An arginine on a loop of the bacterial acyl-CoA thioester hydrolase YbgC marks one edge of the site studied here, a stretch of β-sheet bordered by loops. YbgC was the target, and the binder was a nanobody. All structures and changes in binding described here came from a computational model judging predicted interfaces, and none was measured.

Target sequence: MTVLGTATIRVRYAETDQMGVVYHGNYFAWFEVGRVELLRQAGWSYKTLEGDGLSLPVIEATCQYRHPARYDDELEIRTVGRMASAVRVEFTYELVRMADARVLATARTLHVPITREGRPCRLPGPLREIFA

Starting nanobody: QLQLVESGGGLVQAGGSLRLSCTASGRTFGMGWFRQGPGKEREFVASISWINGRPYYADSVKGRFTISRDNAKNTLYLQMNSLKSEDTAVYYCAKWPPPSPDRTGLPYDDLQVWGKGTRVTVSS

Modelled complex:
């Protein structure tokens, strides 16, 4: 069963630059919101993973900026995940402005779960099945 | 194979009403309606989130058009009231599939899945 992650944000004034558009780096904070919500909807919070001794660092991130986000835009962050290998998990994002249904950005992040000792490990079996 | 099937277009006099429908297959985060009038570019009309049901409208149709959905039938509706001659267009159903790695690099026009369109003609 594929879980579709969705989160909604509204662009804050503090997130915009002097040109009135959102600084490109701020998009990754929004993608993190989407990724966290996807995991929660799959029954796994980051807090639970960390309590079990796992962390999920990003090893690669890309974004295509198609149209600028602006102050007070209402955005939906649409996120899915899949296993990219036995241990690597990949999240894919679309950022959509709801007022005109425009896709503002598409993105991907790649992660390797690690133990507290810093060694690569596997996601829990049920979560791997969801991302299969 | 077709993933979106539109119906309900036709000829109607100004001030009249029509109801469009669109049945989808496959998973989606949202669906919407766009239209293309003679000699014009395709423009946004309305959309609805498949997750939370919240609708959005272009300013030109607010108060006259109502978008809705039936999750059990995977069907999108557009109730068009108080139709005007400028509403004459081919109306296209669109859906946004779930994000995937093979789609992140697609051109903007290829990020949605489009229906064939249904013609609405409003005579004065």
């Amino acid at each position: 069963m594929t879980v579709l992650g969705t989160a909604t944000i509204r662009v804050r004034y503090a997130e915009t630059d002097q040109m009135g558009v959102v600084y490109h780096g701020n998009y990754f904070a929004w993608f993190e919101v989407g990724r966290v919500e996807l995991l929660r909807q799959a029954g796994w919070s980051y807090k639970t993973l960390e309590g079990d001794g796992l962390s999920l660092p990003v090893i690669e991130a890309t974004c295509q900026y198609r149209h600028p986000a602006r102050y007070d835009d209402e955005l939906e962050i649409r996120t899915v995940g899949r296993m990219a290998s036995a241990v690597r998990v990949e999240f894919t994002y679309e950022l959509v402005r709801m007022a005109d249904a425009r896709v503002l950005a598409t993105a991907r992040t790649l992660h390797v779960p690690i133990t507290r000792e810093g060694r690569p490990c596997r996601l829990p079996g049920p979560l791997r099945e969801i991302f299969a | 194979q077709l993933q979106l099937v539109e119906s309900g277009g036709g000829l109607v006099q100004a001030g009249g009403s029509l109801r469009l429908s669109c049945t989808a297959s496959g998973r989606t985060f949202g669906m919407g309606w766009f239209r293309q009038g003679p000699g014009k570019e395709r423009e946004f009309v309305a959309s609805i989130s498949w997750i939370n049901g919240r609708p959005y409208y272009a300013d030109s149709v607010k108060g006259r058009f109502t978008i809705s959905r039936d999750n059990a039938k995977n069907t999108l509706y557009l109730q068009m009231n108080s139709l005007k001659s400028e509403d004459t267009a081919v109306y296209y159903c669109a859906k946004w599939p779930p994000p995937s790695p093979d789609r992140t690099g697609l051109p903007y026009d290829d990020l949605q899945v489009w229906g064939k369109g249904t013609r609405v003609t409003v005579s004065s």

Residues are numbered sequentially along each chain, not by an antibody scheme. That arginine, the target's Arg66, met the nanobody's long third binding loop, which also lay across the sheet. A script chose each edit and applied it to the working design, meaning the best-ranked design so far.

## Variant 1: R103G

The binder's Arg103 only grazed the target's Glu94, and R103G removed its side chain. The variant ranked far worse than the starting design and was dropped. The model found no reliable binding pose, so there were no new contacts to inspect. So faint a contact does not explain the loss, though glycine may have loosened the loop as well as removing a charge near the glutamate.

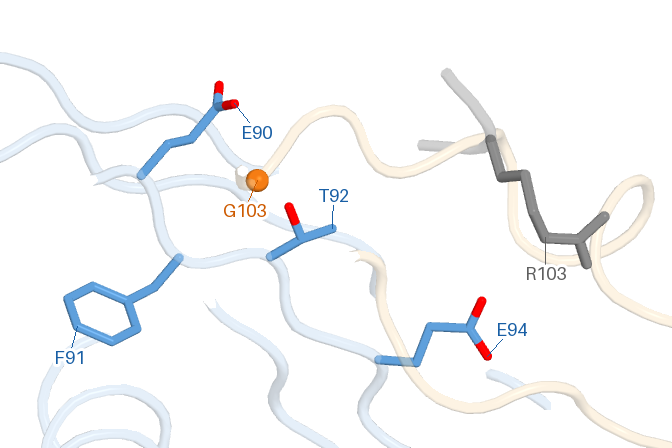
R103G laid onto the earlier pose, with the old side chain gray, the new residue orange, and target Glu90, Phe91, Thr92 and Glu94 blue. These views use one predicted model apiece and draw its polar contacts as dashes; some don't hold up in repeat predictions, and the text doesn't count them.

## Variant 2: W96E

W96E put glutamate in place of the binder's Trp96, which rested against the target's Ala101. It ranked far worse and was discarded. The nanobody could no longer be placed with confidence. A large ring shields a nonpolar surface from water, which a short, charged side chain probably could not do.

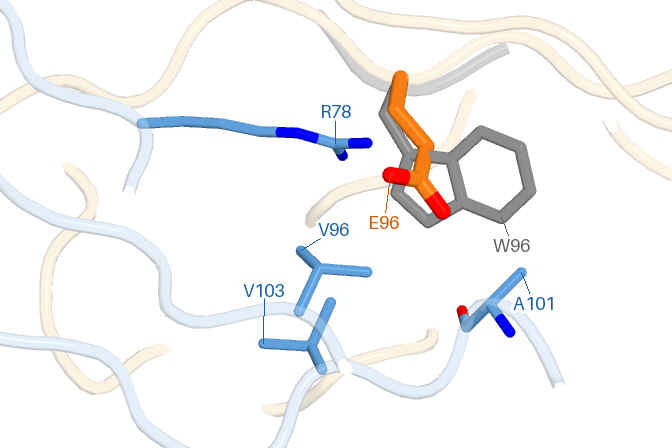
W96E laid onto the earlier pose, with target Arg78, Val96, Ala101 and Val103.

## Variant 3: R54N

The binder's Arg54 formed a salt bridge with the target's Glu74. With R54N the design ranked far worse, so arginine stayed. No dependable pose emerged. Asparagine is neutral and shorter, and it likely lacked both the charge and the reach to pair with that glutamate.

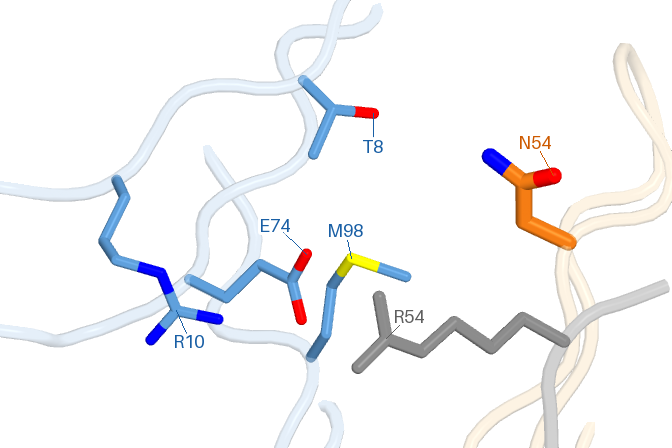
R54N with target Thr8, Arg10, Glu74 and Met98.

## Variant 4: L111D

L111D replaced the binder's Leu111, which nestled against the target's Arg66, Val103 and Thr106. This variant also ranked far worse and was set aside, its placement uncertain. Aspartate might seem a natural partner for a nearby arginine, but leucine probably supplied nonpolar packing, and partly burying a charge is costly unless the geometry is just right.

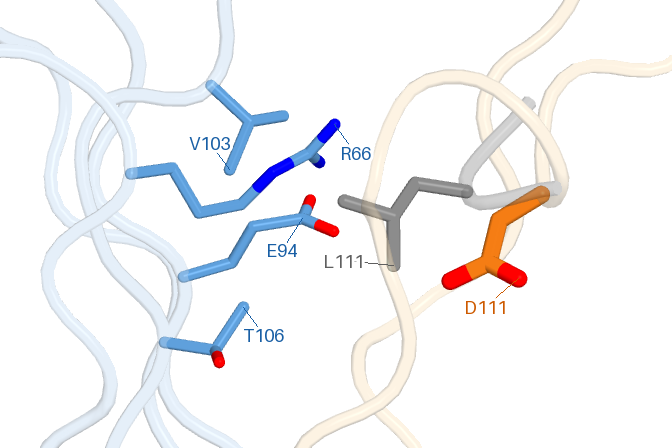
L111D with target Arg66, Glu94, Val103 and Thr106.

## Variant 5: S49N

The binder's Ser49 scarcely reached the target's Glu76. S49N ranked better and became the working design. Asn49 formed hydrogen bonds with the target's Thr6 and Glu76 and also pressed against the latter. The longer amide apparently spanned a gap to these polar strand residues that serine had left open.

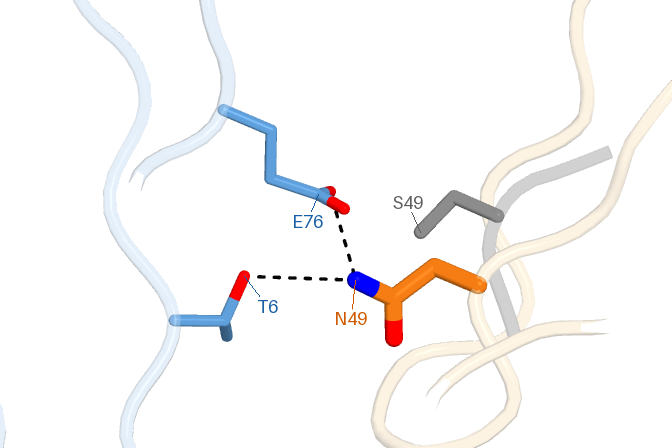
S49N with target Thr6 and Glu76.

## Variant 6: R27Y

In the new working design, the binder's Arg27 lay against the target's Thr2 and Leu4. The R27Y variant ranked far worse and was not kept. It yielded no trustworthy pose. Perhaps a rigid ring could not follow the target's N-terminal segment as flexible arginine did, or perhaps the charge mattered; the contacts do not settle it.

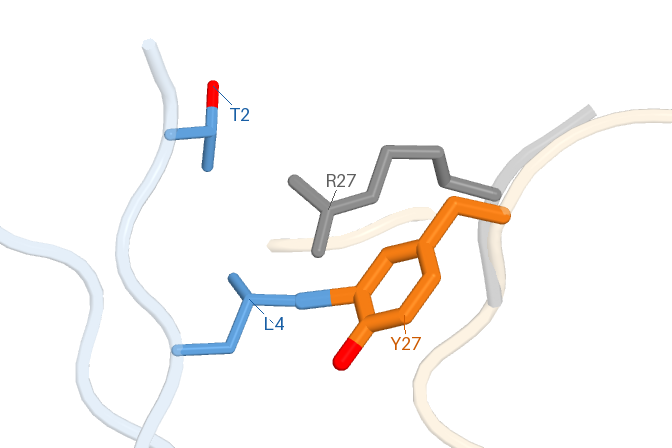
R27Y with target Thr2 and Leu4.

## Variant 7: P99K

P99K changed the binder's Pro99, which sat on the target's sheet among Arg78, Val80, Thr92, Tyr93 and Glu94. The result ranked far worse, and proline remained. The model could not settle on a complex. Lysine was plausibly too long for this snug spot, and it also gave up proline's restraint on the backbone.

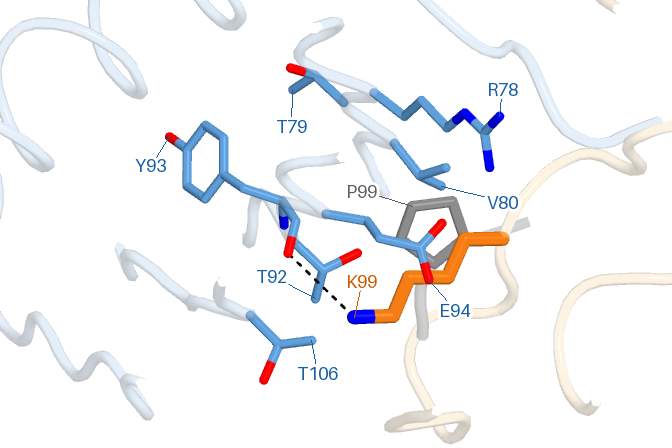
P99K with target Arg78, Thr79, Val80, Thr92, Tyr93, Glu94 and Thr106.

## Variant 8: Y56D

The binder's Tyr56 leaned on the target's Met98, and Y56D exchanged its ring for a small acid. Ranking far worse, the variant was dropped. Its pose was unreliable, but aspartate presumably lost the packing against methionine and may have been repelled by the target's nearby Glu74.

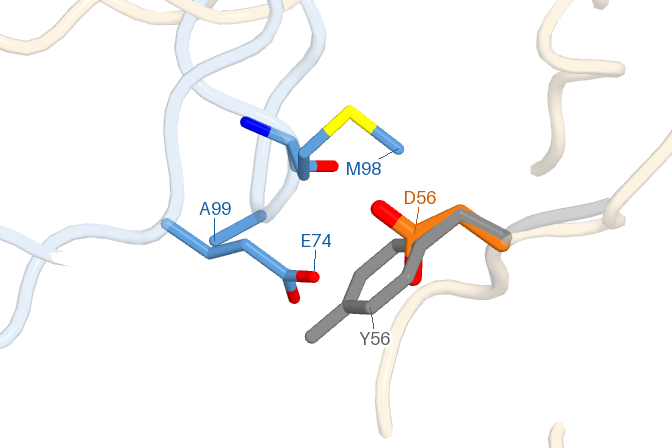
Y56D laid onto the earlier pose, with target Glu74, Met98 and Ala99.

## Variant 9: P99V

P99V placed a compact, nonpolar residue where the binder's Pro99 met the target's Arg78, Val80, Thr92, Tyr93 and Glu94. Like lysine, valine ranked far worse and was rejected, with no convincing pose. Length and charge therefore could not explain both results. Proline's particular shape, or its hold on the loop's conformation, seemed the likelier requirement.

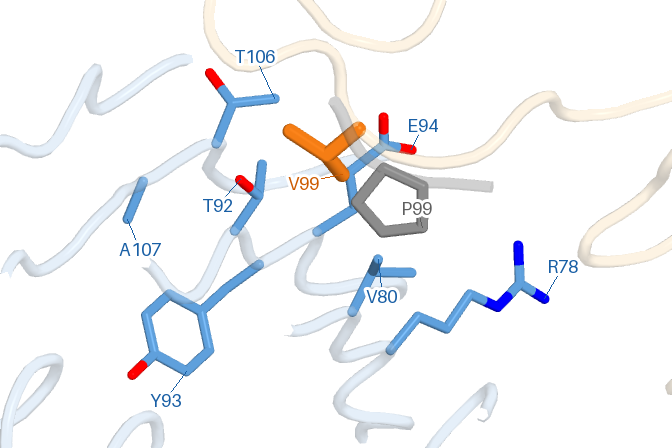
P99V laid onto the earlier pose, with target Arg78, Val80, Thr92, Tyr93, Glu94, Thr106 and Ala107.

## Variant 10: Y108D

The binder's Tyr108 lay against the target's Arg102 and Val103. Y108D ranked better and joined S49N in the working design. Asp108 took different target partners, forming a salt bridge with Arg66 and both hydrogen bonding and packing with His67. Elsewhere, a salt bridge that the binder's Arg103 had by then formed with the target's Glu94 was lost.

The new pairing appeared to outweigh that loss and the tyrosine's packing. Aspartate had fared very differently at binder position 111, also beside Arg66, which suggests that an opposite charge helps only when suitably positioned.

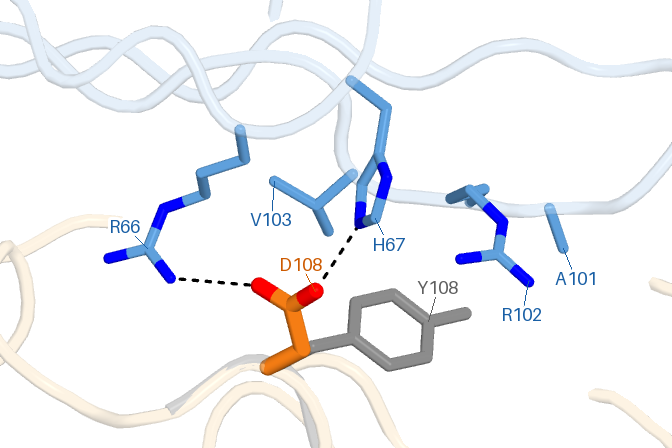
Y108D with target Arg66, His67, Ala101, Arg102 and Val103.

## Variant 11: T104Q

The binder's Thr104 made backbone hydrogen bonds with the target's Arg66 and Thr106 and rested on the latter. T104Q left the ranking essentially unchanged and was not carried forward. Gln104 kept the bond to Arg66 but traded Thr106 for packing against the target's Gln64 and Ala107, plus a hydrogen bond to the Ala107 backbone. The salt bridge from binder Arg103 to target Glu94 also returned. These gains may have been offset by the lost contacts and the cost of ordering a longer side chain.

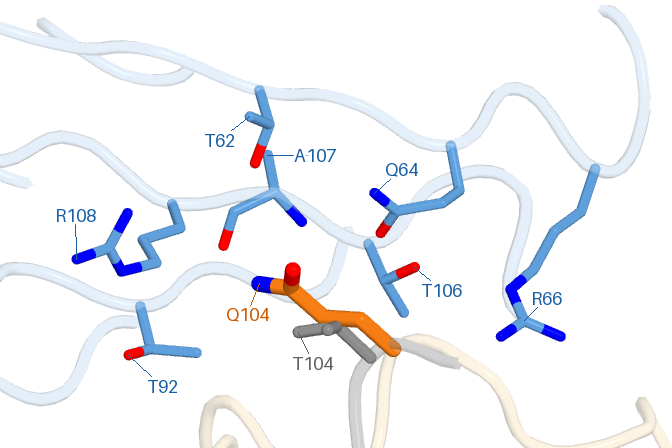
T104Q with target Thr62, Gln64, Arg66, Thr92, Thr106, Ala107 and Arg108.

## Variant 12: I51T

I51T substituted a smaller, polar residue for the binder's Ile51, which touched the target's Leu4 and Thr6. It ranked worse, so isoleucine was retained. Thr51 made no lasting contact with the target, and the binder's Asn49 lost its hydrogen bond to Thr6. Isoleucine probably both covered this patch and helped hold the neighboring polar contact in place.

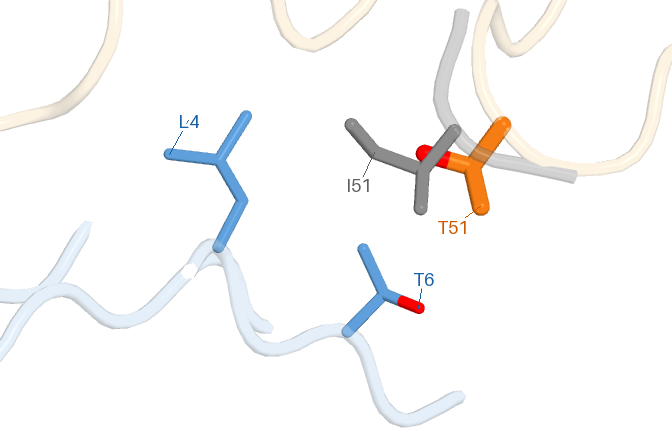
I51T with target Leu4 and Thr6.

## Variant 13: W96L

W96L offered a smaller but still nonpolar substitute for the binder's Trp96, against the target's Ala101. The variant ranked far worse and was discarded. Again the model gave no secure placement. Since neither glutamate nor leucine could stand in, tryptophan's size and flat shape likely mattered, possibly in supporting the binder's own loop. Its modest contact with the target would not have suggested such sensitivity.

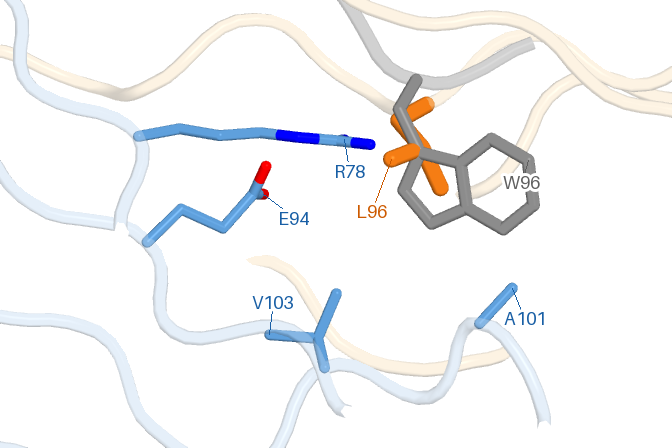
W96L with target Arg78, Glu94, Ala101 and Val103.

## Variant 14: Y56D

Y56D came up again, now in a working design carrying Y108D, with the binder's Tyr56 still against the target's Met98. Once more it ranked far worse and was dropped, with no credible pose. The added salt bridge at the target's Arg66 apparently could not compensate for replacing this ring with an acid.

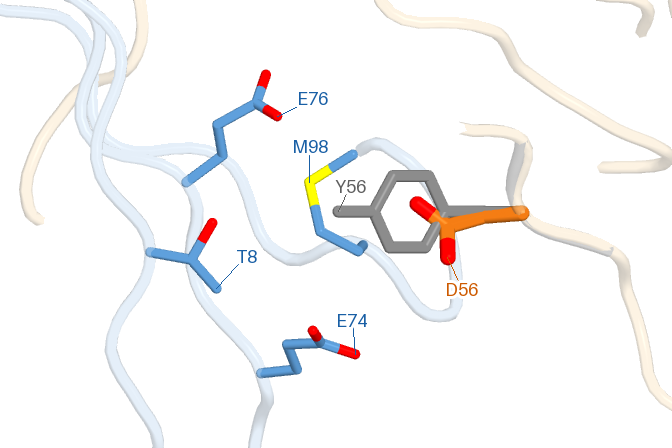
Y56D laid onto the earlier pose, with target Thr8, Glu74, Glu76 and Met98.

## Variant 15: G105P

The binder's Gly105 only brushed the target's Arg66. G105P ranked far worse, and glycine stayed. The resulting complex was too uncertain to interpret. Both flanking binder residues, Thr104 and Leu106, had made backbone hydrogen bonds with Arg66. Proline restricts backbone angles and lacks an amide hydrogen, so it may have distorted the stretch that presented those bonds.

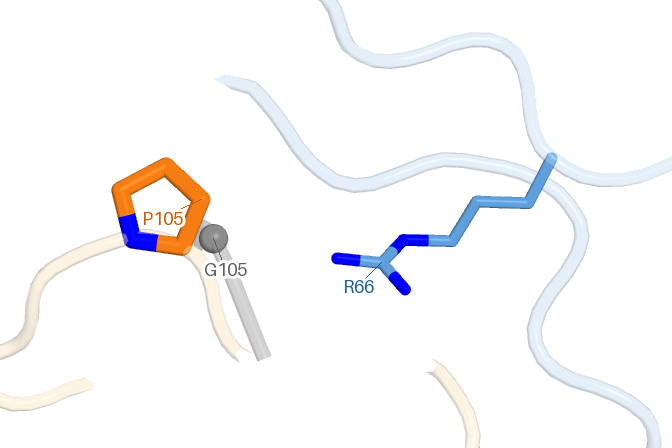
G105P laid onto the earlier pose, with target Arg66.

## Variant 16: G30S

G30S added a small side chain to the binder's Gly30, which had no persistent contact with the target. This variant ranked better and became the working design. Ser30 made only glancing contact with the target's Arg78, while the salt bridge between binder Arg103 and target Glu94 reappeared. Serine may have steadied its own loop, but the contacts do not fully explain the gain, since that bridge had also returned with T104Q to no net benefit.

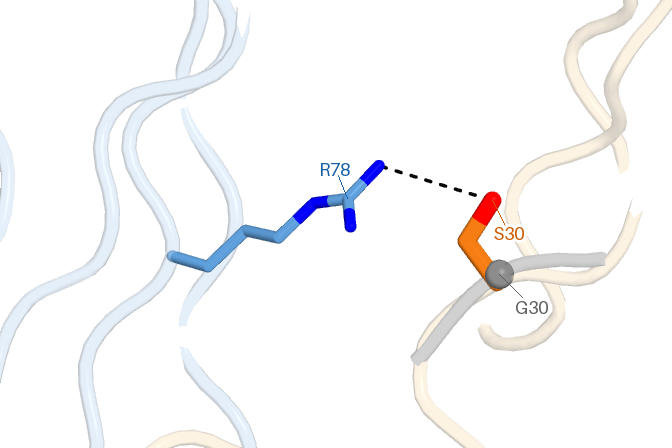
G30S with target Arg78.

## The resulting design

The best design overall carried G30S, S49N and Y108D. It ranked far better than the start, and its interface was predicted with confidence.

Final nanobody: QLQLVESGGGLVQAGGSLRLSCTASGRTFSMGWFRQGPGKEREFVASINWINGRPYYADSVKGRFTISRDNAKNTLYLQMNSLKSEDTAVYYCAKWPPPSPDRTGLPDDDLQVWGKGTRVTVSS

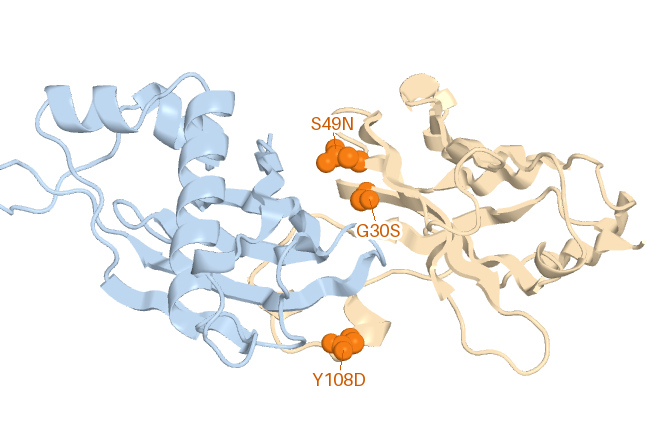
The whole final complex, with the target pale blue, the binder pale orange, and the side chains from G30S, S49N and Y108D as orange spheres.

## What the predictions favor

Against this face of YbgC, the predictions favor a binder with closely fitted packing residues: Pro99 on the sheet, Trp96 by target Ala101, Tyr56 on target Met98, Ile51 over target Leu4 and Thr6, and Leu111 against target Arg66 and Val103. Around these they favor polar side chains with suitable reach and charge: Arg54 for target Glu74, Arg103 for target Glu94, Asn49 for target Thr6 and Glu76, and Asp108 for target Arg66 and His67. On the binder, serine is preferred to glycine at position 30, and position 104 accepts threonine or glutamine.

The predictions disfavor acids at binder positions 56, 96 and 111, a smaller polar residue at 51, proline in place of Gly105, and the replacements tried for the arginines at 27, 54 and 103. At binder positions 96 and 99, even the nonpolar substitutes were predicted to weaken binding greatly, so tryptophan and proline are the residues to keep.